# Minibinder variants against the DUF306 domain-containing protein from Microcella

Target, the Microcella DUF306 domain-containing protein: MRALALLAPLALATLLGGCADSAGSIEPLQGSWTLANGSDADGAFIDPTRPVTLEVEGSEFSGNSPCNVYSGTIVARGGGIDLGEGIATTEQACADPEQQALEGRYYAALSDIERAERSSGELVLTGPGVELVFAAD

Starting binder: GRKPYIVFRRLPGDLFEERIRSFETEEEMRRFMRERAEYVREHPPSNRGRALEYRDSEGNEYIVLLRR

Modelled complex:
């Protein structure tokens, strides 16, 4: 009975445990992505002067914002995620005020993300009043 | 482990940087960078992080972002 359980249930119990939940919570984000569209309470993100990218490996993320590079760590919490703790960035001046405002909105949106899902080959990040949709590279 | 030393590279004429490597320690990162590029400067520190700049003889620019 317990010996038979050791053959199968031990591996299954491990997969059903808390570590699997943490990996499962961040698994949708794994890969290399380019922002296809996004929005916040102020409306759509329009016309970045270069591709806005997100690359995720394990709990680490990095990418190109409209004007800079950035990196941070995904923290998995119960039924959600948090990307907003300690995003590091370079501080190059944007070419114009519209791009600088867009960059600030992008970082604020990332900081407000609470959920990640895959939908039709896209990565969809959502939070209160924010949505970021990324296409796979 | 955690890899807070993130190396980005921009090819001459490109509009974006590509992440090429990350490291757990400053020593590993500096060893990697010494083998391929010359140190240029550290960007002024800010509340958003720290960055080191390198450049190689082919005109590639490298930024090492130091995550908190």
């Amino acid at each position: 009975m317990r010996a038979l359980a050791l053959l199968a249930p031990l591996a299954l119990a491990t997969l059903l445990g808390g570590c699997a939940d943490s990996a499962g919570s961040i698994e949708p984000l794994q890969g290399s992505w380019t922002l296809a569209n996004g929005s916040d309470a102020d409306g759509a993100f329009i016309d970045p002067t270069r591709p806005v990218t997100l690359e995720v490996e394990g709990s680490e993320f990095s990418g190109n914002s409209p004007c800079n590079v950035y990196s941070g760590t995904i923290v998995a919490r119960g039924g959600g995620i948090d990307l907003g703790e300690g995003i590091a960035t370079t501080e190059q001046a944007c070419a114009d005020p519209e791009q600088q405002a867009l960059e600030g909105r992008y970082y604020a949106a990332l900081s407000d993300i609470e959920r990640a899902e895959r939908s039709s080959g896209e990565l969809v990040l959502t939070g209160p009043g924010v949505e970021l949709v990324f296409a796979a590279d | 482990g955690r890899k807070p030393y993130i190396v980005f590279r921009r090819l001459p004429g490109d509009l974006f940087e590509e992440r090429i490597r990350s490291f757990e320690t400053e020593e590993e990162m500096r060893r990697f960078m010494r083998e391929r590029a010359e140190y240029v400067r550290e960007h002024p520190p800010s509340n958003r992080g720290r960055a080191l700049e390198y450049r190689d003889s082919e005109g590639n620019e490298y930024i090492v972002l130091l995550r908190r």

None of these binders was made or tested; all structures and binding effects are predictions.

## The target's sheet and its flanking loops

The first mutant changed binder glutamate 17 to isoleucine. From its loop, Glu17 had formed a salt bridge with target Arg50, made a backbone hydrogen bond to Asn64 and rested against Val69. The model suggested that the change hindered recognition of the target. No reliable pose emerged, plausibly because a hydrocarbon side chain cannot pair with the charge of Arg50.

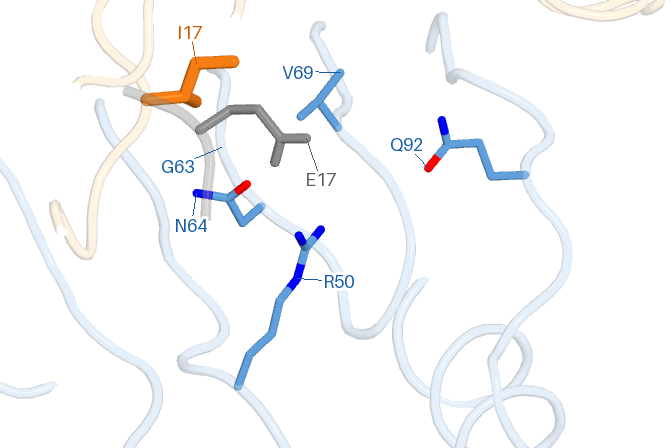
Glutamate 17 to isoleucine, with the old side chain in gray, the new one in orange, and target residues including Arg50, Asn64 and Val69 in blue. These views use one predicted model apiece and draw its polar contacts as dashes; the text counts only contacts that most of the models share.

The next mutant changed leucine 65 to phenylalanine in the binder's fifth strand, where the leucine had lain against target Val69, Tyr70, Ser71, Ala88 and Thr89. Its predicted classification was affinity-reducing. The binder could not be placed with confidence, and the larger, rigid ring may have fitted this patch poorly.

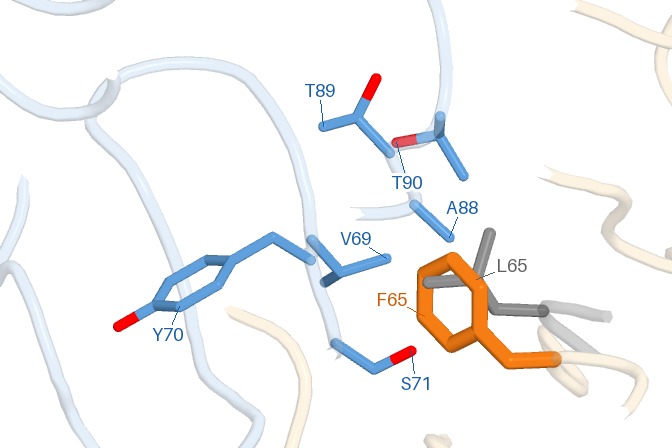
Leucine 65 to phenylalanine, with target Val69, Tyr70, Ser71, Ala88 and Thr89.

A triple mutant changed the binder's loops: asparagine 47 to histidine, arginine 48 to histidine and arginine 67 to tyrosine. Asn47 had grazed target Glu91, and Arg48 had paired backbones with Thr89. Arg67 had formed a salt bridge with target Glu60, hydrogen-bonded to Thr73 and lain along Ser71 and Gly72. The takeaway was that predicted binding deteriorated. The pose was uncertain, and although losing the charge at 67 was a plausible cause, no single change could be blamed.

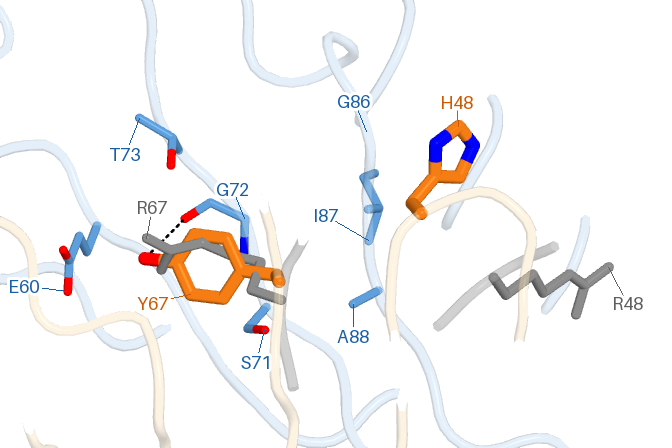
Arginine 67 to tyrosine and arginine 48 to histidine, with target Glu60, Ser71, Thr73 and Ala88.

Another mutant changed binder phenylalanine 8 to alanine, phenylalanine 16 to alanine and isoleucine 63 to valine. Phe8, in the first strand, had covered target Ser62 and Val69. Phe16 had only brushed target Arg50 and Asn64, as Ile63 had Val69 and Thr90. The model suggested that these changes greatly hindered recognition. It gave no dependable pose. Each change removed nonpolar bulk, which could have cost interface packing or support for the binder's own fold.

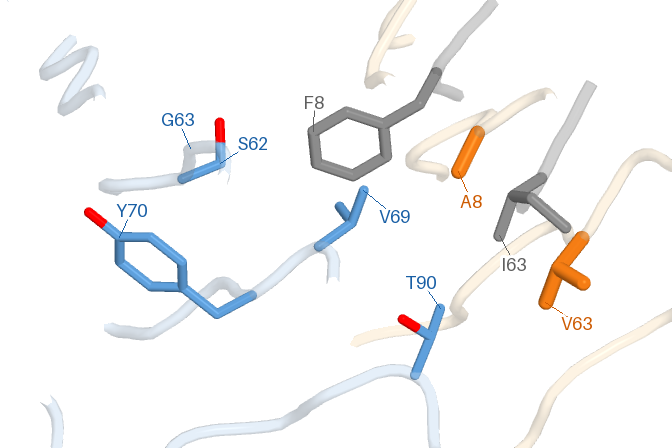
Phenylalanine 8 to alanine and isoleucine 63 to valine, with target Ser62, Val69 and Thr90.

Next came binder arginine 19 to glutamine, arginine 67 to tryptophan and arginine 68 to lysine. Arg19, in the second strand, had formed salt bridges with target Glu55 and Glu57. Arg67 had paired with target Glu60, and Arg68 had hydrogen-bonded to the backbone of Gly86. The prediction classed this mutant as strongly affinity-reducing. Its placement was unresolved, perhaps because positions 19 and 67 no longer offered positive charge to an acidic surface.

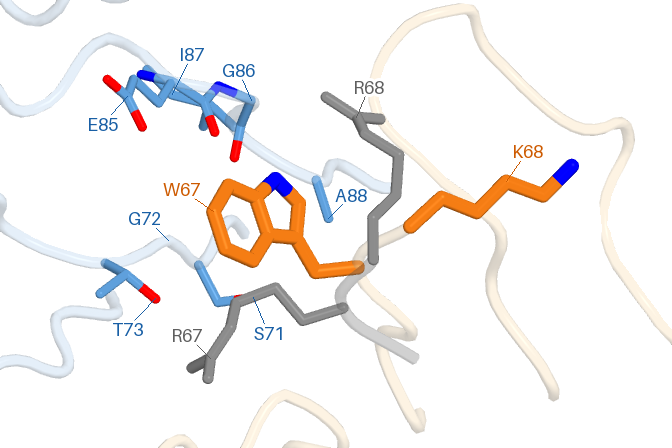
Arginine 67 to tryptophan and arginine 68 to lysine, with target Ser71, Thr73 and Gly86.

## The binder loop beside target Thr89

With the starting design still the running best, a mutant changed binder proline 45 to alanine. This loop proline had made no lasting contact with the target. The takeaway was that predicted binding improved greatly, and the mutant became the running best. Ala45 only skimmed target Thr89, Thr90 and Glu91, but binder Ser46 took over from Arg48 in pairing with the Thr89 backbone, and binder Phe8 reached target Gly63. Proline restricts backbone geometry, so its removal probably let the loop settle better along the target strand.

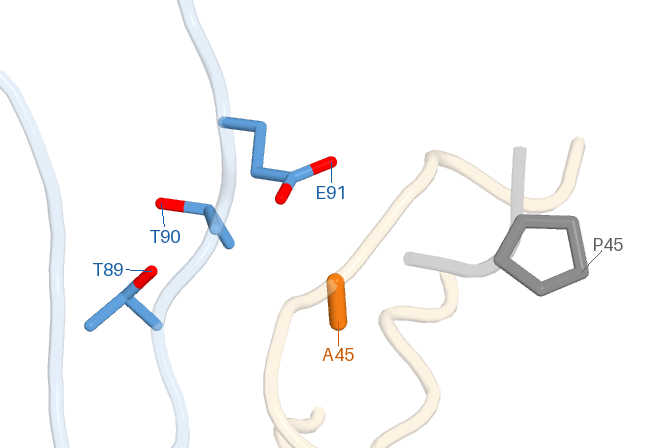
Proline 45 to alanine, with the old binder laid onto the new pose beside target Thr89, Thr90 and Glu91.

On that background came binder threonine 25 to aspartate, serine 46 to histidine and asparagine 47 to serine. Thr25 had had no steady partner, Ser46 had hydrogen-bonded to target Ile87 and Thr89 and touched Glu91, and Asn47 had engaged target Gly86 and Ile87. The model suggested that this combination hindered recognition. His46 kept the backbone pairing with Thr89 and met Ala88 but lost serine's other bonds to Thr89, while neither Asp25 nor Ser47 held a contact. The loop's thinner attachment may explain the decline.

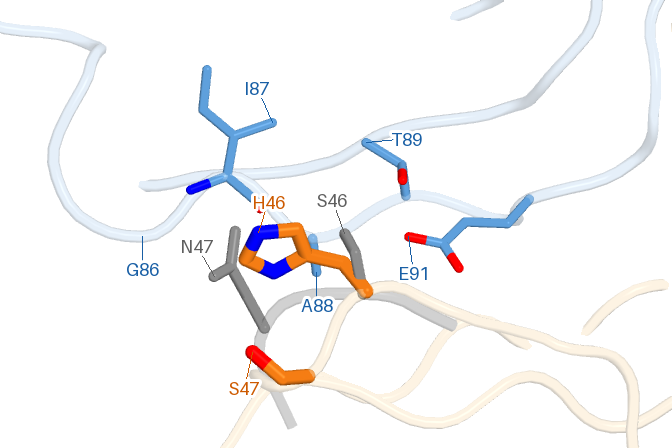
Serine 46 to histidine and asparagine 47 to serine, with target Gly86, Ile87, Ala88, Thr89 and Glu91.

## The surface from target Arg50 to Val69

A single change took binder phenylalanine 8 to aspartate. In the running best, the ring had sat over target Ser62, Gly63 and Val69. The computed classification was strongly affinity-reducing. No trustworthy pose remained. Burying a carboxylate without a positive partner is costly, so aspartate probably suited this uncharged patch badly.

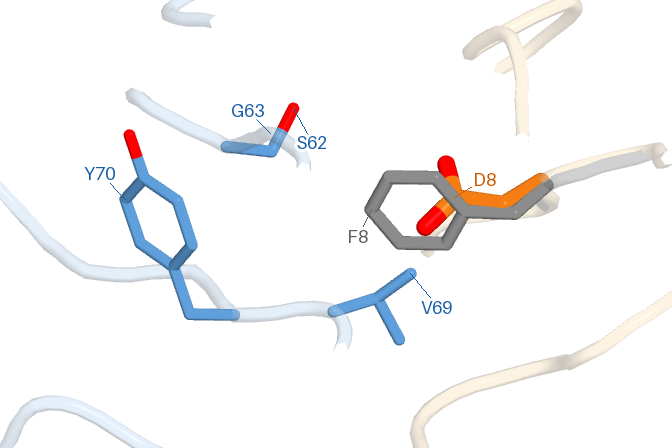
Phenylalanine 8 to aspartate, laid onto the earlier design's pose beside target Ser62, Gly63 and Val69.

The following mutant changed phenylalanine 16 to asparagine in a binder loop, where the ring had leaned on target Pro51. Here the takeaway was that predicted binding improved, and Asn16 joined the running best. It made only glancing contact with target Arg50, Pro51 and Asn64, while binder Phe8 lost touch with Ser62. These contacts did not explain the gain, though a small amide may have suited the polar surroundings.

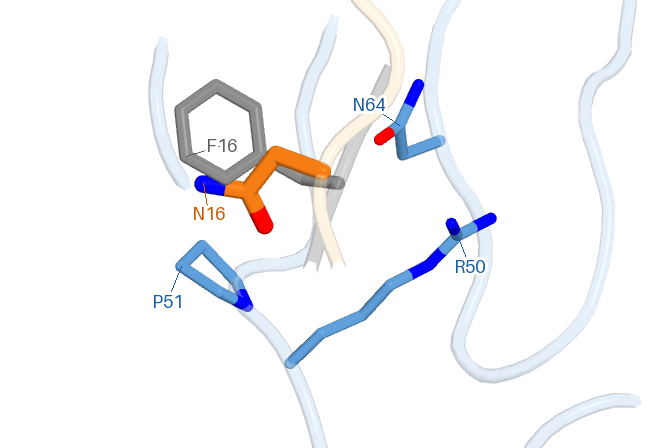
Phenylalanine 16 to asparagine, with target Arg50, Pro51 and Asn64.

Then came binder arginine 19 to lysine, at the position that had bridged target Glu55 and Glu57. The model suggested that this enhanced recognition, and the change was carried forward. Lys19 kept only the salt bridge with Glu57, but binder Asn16 now hydrogen-bonded to target Asn64 and the backbone of Pro51. The shorter side chain may have preserved the charge pairing while letting the nearby loop sit more snugly.

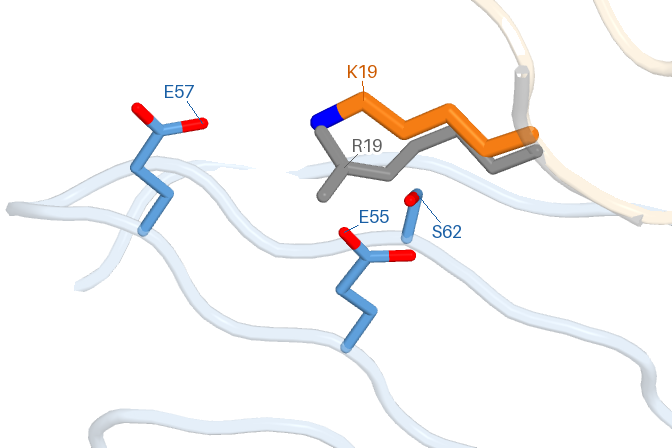
Arginine 19 to lysine, with target Glu55, Glu57 and Ser62.

## The target backbone around Ile87 and Thr89

The next mutant changed binder serine 46 to proline. Serine had hydrogen-bonded to the backbone of target Ile87 and to both backbone and side chain of Thr89, and had touched Glu91. The predicted classification was strongly affinity-reducing. Pro46 retained only the Glu91 contact, and binder Asn47 lost a hydrogen bond to target Gly86. Proline has neither a backbone NH nor a hydroxyl, which probably explains why the pairing came apart.

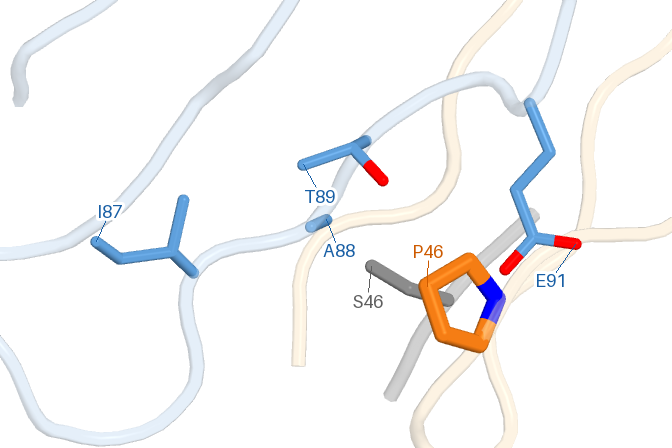
Serine 46 to proline, with target Ile87, Ala88, Thr89 and Glu91.

Another mutant changed only serine 46 to histidine, starting from those same contacts. The takeaway was that modelled binding deteriorated. His46 kept the backbone pairing with target Thr89 and hydrogen-bonded to Glu91, but serine's other bonds disappeared, and binder Asn16 let go of target Pro51 and Asn64. New contacts from binder Phe8 and Asn47 apparently did not compensate. The milder loss than with proline suggested that both the backbone NH and the small hydroxyl side chain mattered.

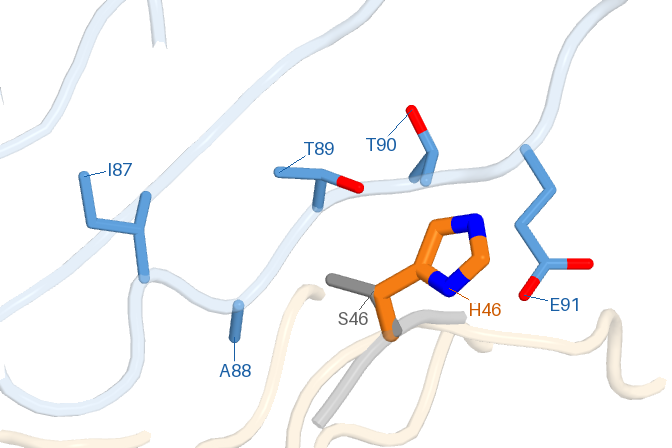
Serine 46 to histidine, with target Ile87, Thr89 and Glu91.

## The rim and centre of the interface

A triple mutant changed binder leucine 15 to glutamine, proline 44 to serine and leucine 66 to isoleucine. Leu15 had lain against target Arg50 and bonded to it through the backbone, Pro44 had paired backbones with target Glu91, and Leu66 had scarcely reached Ala88. The model suggested that the set enhanced recognition, and all three changes entered the running best. Gln15 added a hydrogen bond to the backbone of target Thr49, and Ser44 added one to Glu91. Ile66 made no steady contact, while binder Ile6 met target Ser71. The new polar bonds from the loops plausibly helped, but no change was tried alone.

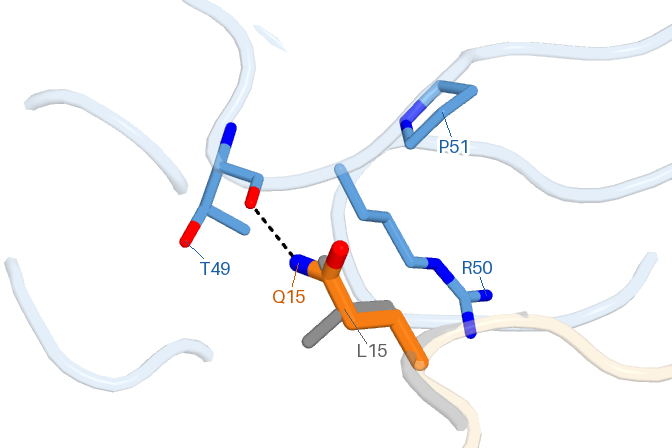
Leucine 15 to glutamine, with target Thr49, Arg50 and Pro51.

Next were binder phenylalanine 8 to leucine, alanine 45 to lysine and leucine 65 to tyrosine. Phe8 and Leu65 had shared the surface around target Val69, while Ala45 had lightly touched Thr89 through Glu91. The prediction classed the mutant as strongly affinity-reducing. No convincing pose was found. A smaller residue at 8 and a bulkier one at 65 may have spoiled the fit, although Lys45 could also have contributed.

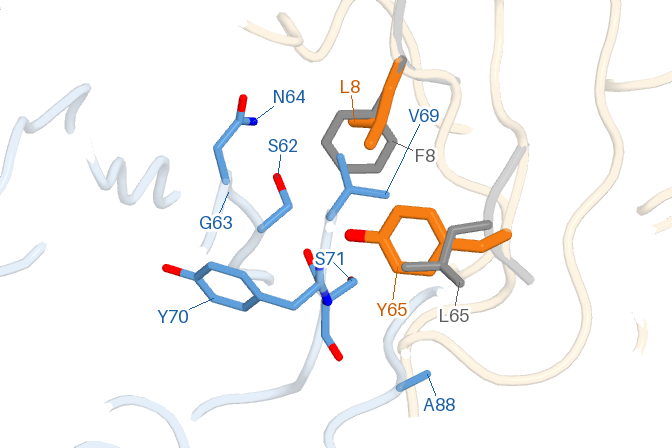
Leucine 65 to tyrosine and phenylalanine 8 to leucine, laid onto the earlier design's pose beside target Ser62, Val69, Ser71 and Ala88.

In the binder's fourth strand, a mutant changed alanine 51 to arginine. The alanine had just grazed target Thr90. The takeaway was that predicted binding deteriorated sharply. Arg51 pressed against Thr90, and binder Ser44 lost its hydrogen bonds to target Glu91. The long side chain may have displaced that loop, at a cost that outweighed a new bond from binder Ser46 to Glu91 and the separation of binder Arg10 from the like-charged target Arg50.

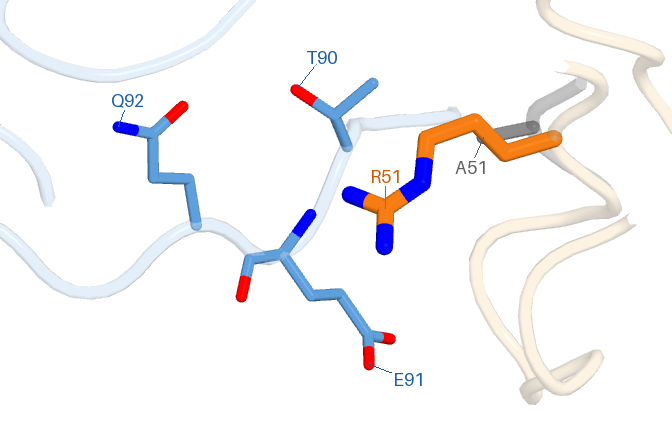
Alanine 51 to arginine, with target Thr90, Glu91 and Gln92.

A further mutant changed binder asparagine 16 to isoleucine, lysine 19 to glutamine and arginine 67 to glutamate. Asn16 had hydrogen-bonded to target Pro51 and Asn64, while Lys19 and Arg67 had formed salt bridges with target Glu57 and Glu60, respectively. The model suggested that these changes severely hindered recognition. Ile16 touched the same partners without hydrogen bonds, and Gln19 bonded to target Ser62. Glu67 bonded to target Ser71 and Gly72 but brought negative charge close to Glu60. Lost salt bridges and added repulsion were likely contributors.

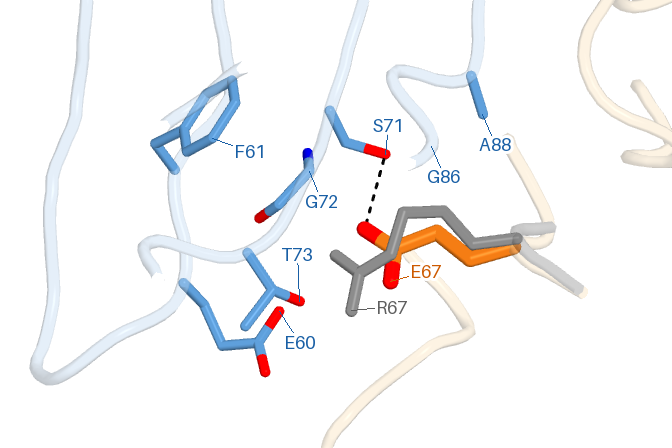
Arginine 67 to glutamate, with target Glu60, Ser71, Gly72 and Thr73.

## The whole interface

The best design overall carried Gln15, Asn16, Lys19, Ser44, Ala45 and Ile66. It had a confidently modelled interface and was predicted to bind far better than the start.

Its sequence: GRKPYIVFRRLPGDQNEEKIRSFETEEEMRRFMRERAEYVREHSASNRGRALEYRDSEGNEYIVLIRR

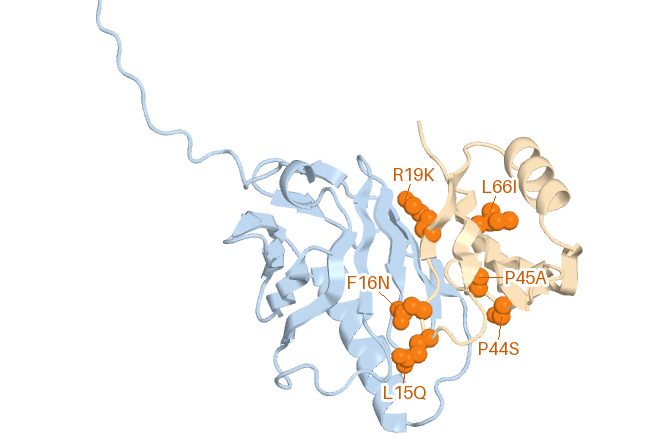
The final complex, with the target pale blue, the binder pale orange and the side chains that differ from the start as orange spheres.

At the centre, the predictions favored nonpolar side chains of particular sizes, with binder Phe8 and Leu65 over target Val69. Around them they favored complementary charges: binder Glu17 opposite target Arg50, Lys19 opposite Glu57 and Arg67 opposite Glu60, though position 67 was never varied alone. In the binder's loops they favored alanine over proline at 45, serine at 46 to pair with target Thr89, and asparagine at 16 beside target Asn64. Polar Gln15 and Ser44 were supported only as part of a combination.

The predictions argued against aspartate at binder position 8, an aromatic ring at 65, isoleucine at 17, proline or histidine at 46 and a bulky arginine at 51. They also disfavored every combination that withdrew positive charge from opposite the target's Glu57 or Glu60.